Interviewer: The target is a DUF937 domain-containing protein from Rhizobiaceae.

Target sequence: MNEMVTRVADRVGLAPDAAEKAIGMMLGFLQREADDAAVARMIEAIPGAPELVGKFNGEGAGGGGLLGGLMSSFGGGGIMTLGQQLMSQGLGMGEITALAKETMAVAREHAGDETVDTVIASVPGLSQFV

Starting nanobody, numbered sequentially along the chain: QVQLVESGGGLVQAGGSLRLSCAASERTYSTAAMGWFRQAPGKEREFVAAILWVGSMTDYADSVKGRFTISRDNNKNTISLQMNSLKPEDTAVYYCAARKLFSLSTRPEDYKHWGQGTQVTVSS

Designer: All structures and binding changes here are predicted by computer, not measured.

Interviewer: Is S to G at position 56, in CDR2, an upgrade?

Designer: No, a large predicted downgrade. Our S56 hydrogen-bonds through its backbone to the target's E51, whereas the mutant has no reliable docking arrangement. Glycine keeps that backbone group, so its extra flexibility may be the problem. We keep serine.

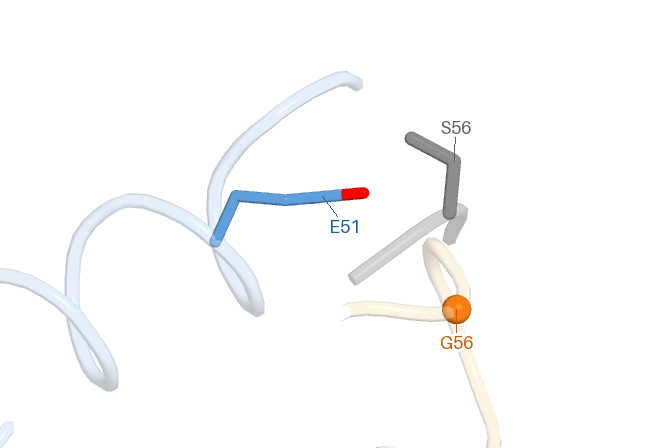
S to G at position 56 near the target's E51, with the old side chain gray, the new one orange and target residues blue. Each close-up shows one of several predicted models, with close polar atoms joined by dashes; only those that persist from model to model count as bonds in the text.

Interviewer: Tell me if L to K at position 104, in CDR3, compromises binding.

Designer: Yes, predicted binding is badly compromised. Leucine only grazes the target's G58 and E59, yet with lysine the model cannot place the binder confidently. So light a contact doesn't explain the loss, but a nearby glutamate is evidently no guarantee that a positive charge helps.

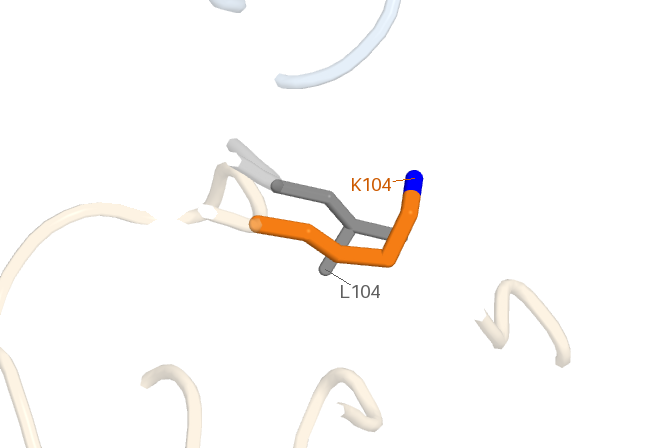
L to K at position 104, with no target residue close enough to draw.

Interviewer: Take three CDR3 changes: L to F at position 104, S to T at 105 and R to Y at 107. Is that an upgrade over the parent?

Designer: Yes, a large predicted upgrade, and it becomes the parent. F104 still only brushes the target's G58 and E59. T105 rests against E59 where serine made a hydrogen bond, and Y107 lies against E59 as arginine did. Our M57 loses contact with the target's E51. Aromatic rings might suit this glycine-rich target loop, but no single change can take the credit.

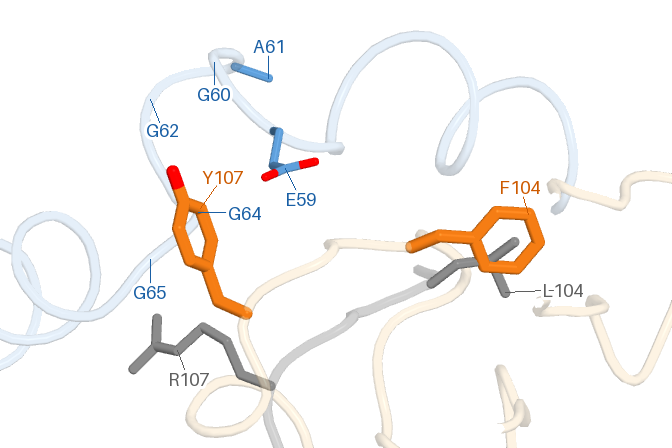
R to Y at position 107 and L to F at 104, with the target's E59, G60, A61, G62, G64 and G65.

Interviewer: Is T to E at position 105 an improvement or a regression?

Designer: A severe regression in predicted binding. Threonine sits against the target's E59, and the mutant has no dependable binding mode. A longer side chain may fit poorly here, and this one also brings like charges together.

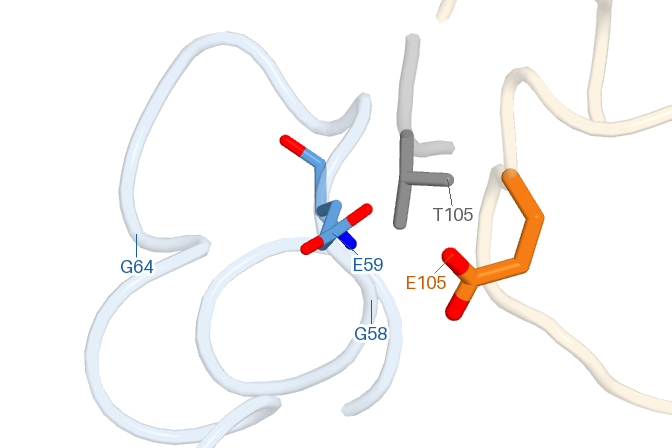
T to E at position 105, with the target's G58, E59 and G64.

Interviewer: Does F to Y at position 102, in CDR3, make this a weaker binder?

Designer: Yes, much weaker in the prediction. Our F102 nestles among the target's Q31, I43, E44, P50 and V53, and its backbone hydrogen-bonds to Q31 and G54. Tyrosine keeps all that and adds a hydrogen bond to E44, while our K100 gains packing on the target's D36. The contacts don't explain the drop, though a hydroxyl may be costly to bury in this largely nonpolar pocket.

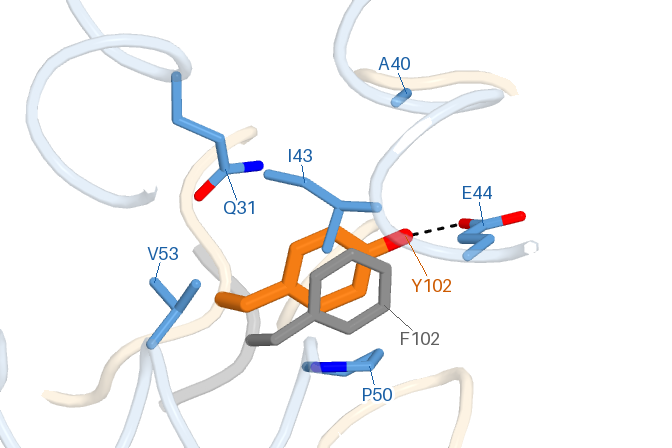
F to Y at position 102, among the target's Q31, A40, I43, E44, P50 and V53.

Interviewer: Is the binder improved by S to W at position 56?

Designer: It appears not; predicted binding worsens sharply. The backbone bond to the target's E51 survives and our K100 gains packing on D36, but our T105 loses its contact with E59. Tryptophan adds no contact of its own. Since glycine also fares badly, I infer that this position suits something small but less flexible than glycine.

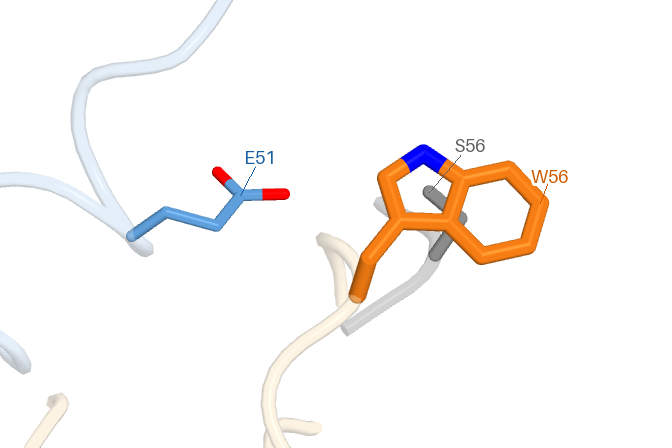
S to W at position 56, beside the target's E51.

Interviewer: Is it an upgrade to combine F to L at position 102, Y to F at 107 and E to L at 109, all in CDR3?

Designer: No, a steep predicted downgrade, with no trustworthy placement. In the parent, F102 fills the pocket, Y107 touches the target's E59 and our E109 has no stable contact. Leucine may fill the pocket less well, but the three effects can't be separated.

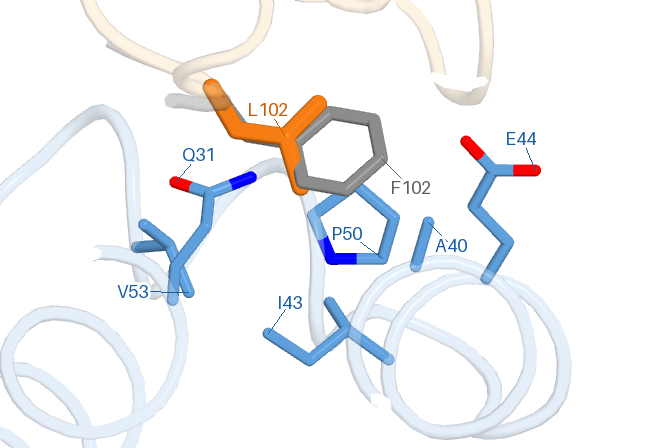
F to L at position 102, among the target's Q31, A40, I43, E44, P50 and V53.

Interviewer: Tell me if S to G at position 56, F to E at 102 and T to S at 106 together compromise binding.

Designer: Yes, heavily, in the model, which finds no convincing complex. The parent's S56 bonds to the target's E51, and its T106 bonds to and packs against E59. Glycine at 56 was already harmful alone in the starting design. Glutamate at 102 would also put a charge beside the target's I43, V53 and acidic E44, which is probably unfavorable.

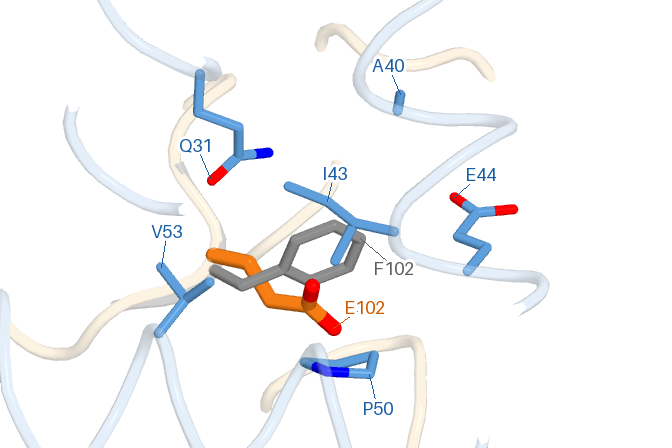
F to E at position 102, laid onto the parent's pose, with the target's Q31, A40, I43, E44, P50 and V53.

Interviewer: Is L to I at position 101, in CDR3, an upgrade over the parent?

Designer: Yes, a clear predicted upgrade, and we carry it forward. Isoleucine leans on the target's Q31 and R32 just as leucine did, so the differences lie elsewhere. Our framework F47 and CDR3 T106 now reach the target's A61, and our K100 packs against D36, while T106 gives up its backbone bond to E59. Branching close to the backbone may subtly reposition the loop.

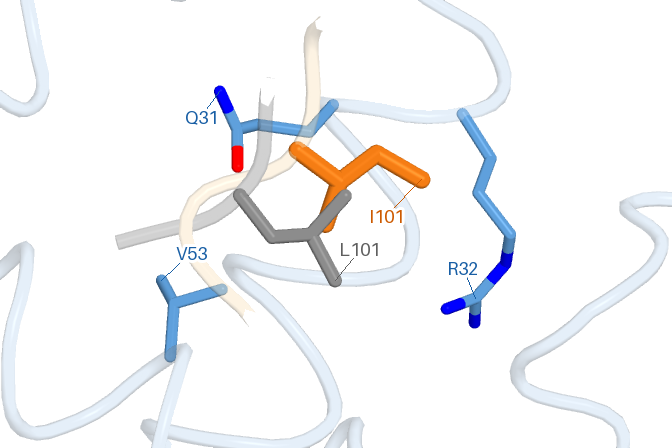
L to I at position 101, with the target's Q31, R32 and V53.

Interviewer: Next are I to F at position 101, F to I at 102 and Y to M at 107. Improvement or regression?

Designer: A major predicted regression, and the docking becomes uncertain. These changes alter the residues touching the target's Q31 and R32, its pocket and its E59 all at once. Losing the ring at 102 is a plausible cause, but it isn't isolated.

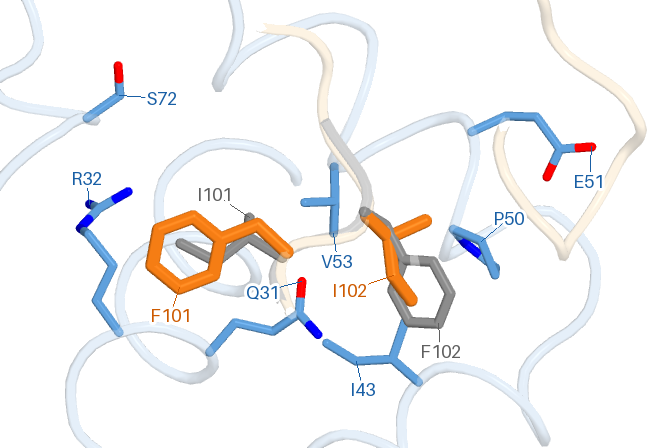
F to I at position 102 and I to F at 101, laid onto the parent's pose, with the target's Q31, R32, I43, P50, E51, V53 and S72.

Interviewer: Does S to T at position 103, in CDR3, make it a weaker binder?

Designer: Yes, it is expected to be far weaker. Serine lies against the target's N57 and hydrogen-bonds to its backbone. Threonine retains a hydroxyl, yet gives no reliable complex, suggesting too little room for its extra methyl group.

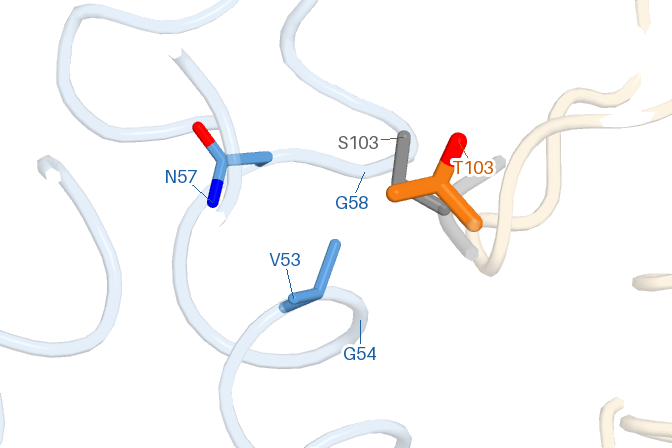
S to T at position 103, with the target's V53, G54, N57 and G58.

Interviewer: Is it improved by T to D at position 31, in CDR1, with I to N at 101 and T to S at 105?

Designer: It appears not; computed binding falls greatly and no orientation is convincing. In the parent, our T31 makes no lasting contact and T105 just skims the target's E59. Asparagine would replace I101's nonpolar packing against the target's Q31 and R32 with a polar group, which may matter, though any of the three could contribute.

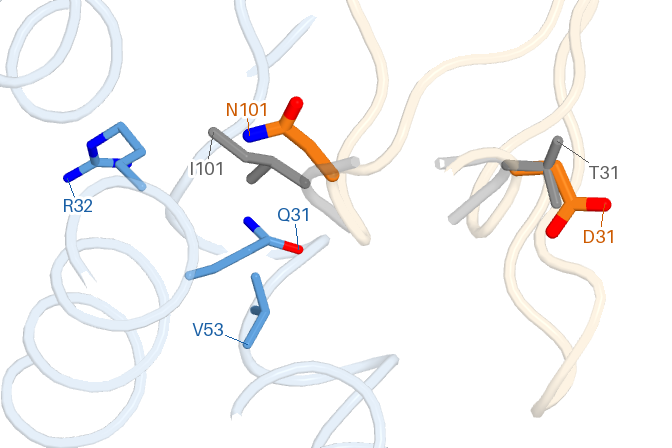
I to N at position 101 and T to D at 31, with the target's Q31, R32 and V53.

Interviewer: Is F to I at position 104 an upgrade?

Designer: No, a big predicted downgrade. In this parent, F104 forms a backbone-to-backbone hydrogen bond with the target's E59, whereas isoleucine merely grazes G58 and E59. Our T105 and T106 gain packing on G58 and E59 respectively, but our F47 and T106 lose the target's A61, and our L52 loses P50. The ring may help hold CDR3 in a shape that supports those contacts.

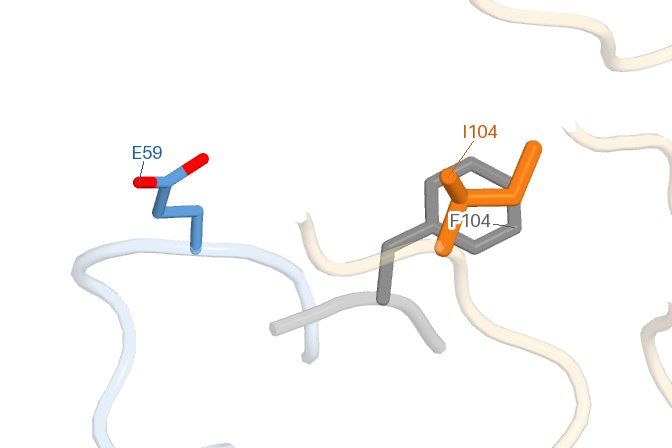
F to I at position 104, beside the target's E59.

Interviewer: Tell me if Y to F at position 29, M to I at 57 and P to E at 108 compromise binding.

Designer: Yes, severely, by prediction, leaving no credible arrangement. Our CDR1 Y29 rests on the target's D36 and A37, CDR2 M57 rests on E51 and G54, and CDR3 P108 has no consistent contact. The mutant sheds a hydroxyl, a flexible side chain and a rigid proline, and the contacts don't reveal which matters.

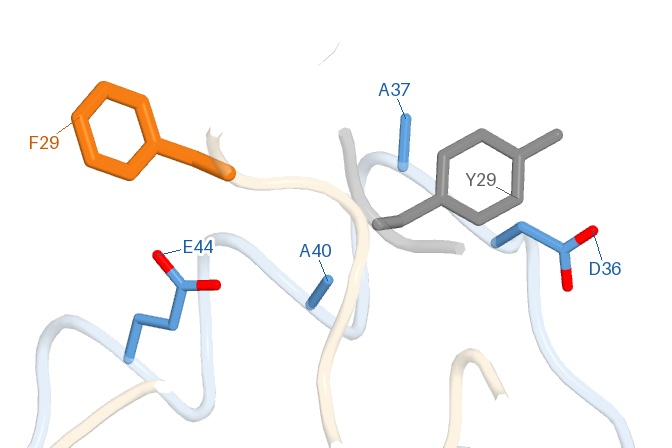
Y to F at position 29, laid onto the parent's pose, with the target's D36, A37, A40 and E44.

Interviewer: Is T to I at position 105 an upgrade over the parent?

Designer: No, a large downgrade in modelled binding. Threonine hardly meets the target's E59, yet isoleucine leaves the binder without a settled placement. Glutamate fares badly here too, so I suspect a preference for small hydroxyl-bearing side chains.

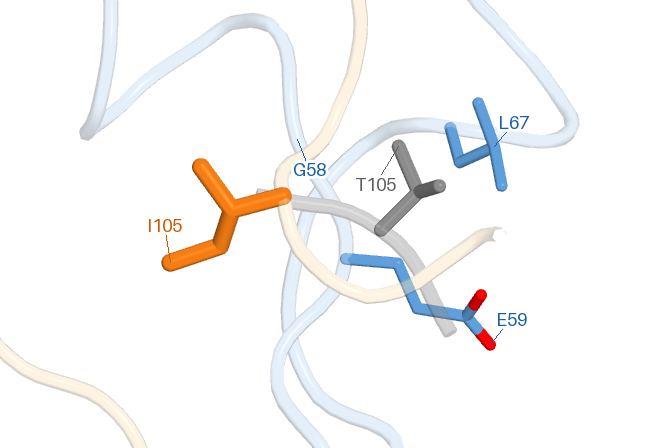
T to I at position 105, laid onto the parent's pose, with the target's G58, E59 and L67.

Interviewer: Which design comes out best?

Designer: The one carrying L to I at position 101, L to F at 104, S to T at 105 and R to Y at 107. It has a confidently modelled interface and far better predicted binding than the start.

Final sequence: QVQLVESGGGLVQAGGSLRLSCAASERTYSTAAMGWFRQAPGKEREFVAAILWVGSMTDYADSVKGRFTISRDNNKNTISLQMNSLKPEDTAVYYCAARKIFSFTTYPEDYKHWGQGTQVTVSS

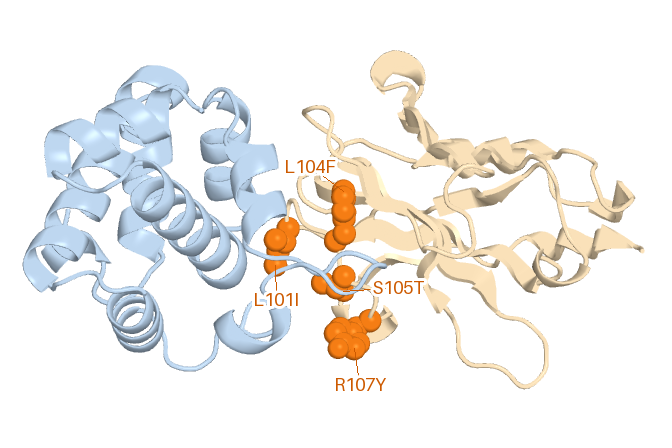
The final complex, with the target pale blue, the binder pale orange and the side chains that differ from the start as orange spheres.

Interviewer: What does this target want from a binder?

Designer: The predictions favor a CDR3 that spans the target's helices and its glycine-rich loop. On the helices, that means phenylalanine at 102 in the pocket around the target's I43, P50 and V53, isoleucine at 101 against Q31 and R32, and our K100 in a salt bridge with D36. Along the loop, they favor serine at 103 by the target's N57, phenylalanine at 104 and threonine at 105. Our Y107 covers E59, while our T106 and F47 reach A61.

Around this core, our R27 pairs with the target's E44, our Y29 covers D36 and A37, and our L52, V54, S56 and M57 line the helix around P50 and E51. Of those, only S56 is changed alone, and serine is preferred.

The predictions argue against a hydroxyl on the ring at 102, extra bulk at 103 or 105, lysine or isoleucine at 104, and glycine or tryptophan at 56. Here even a conservative change, or one that adds a hydrogen bond, can cost a great deal of predicted binding.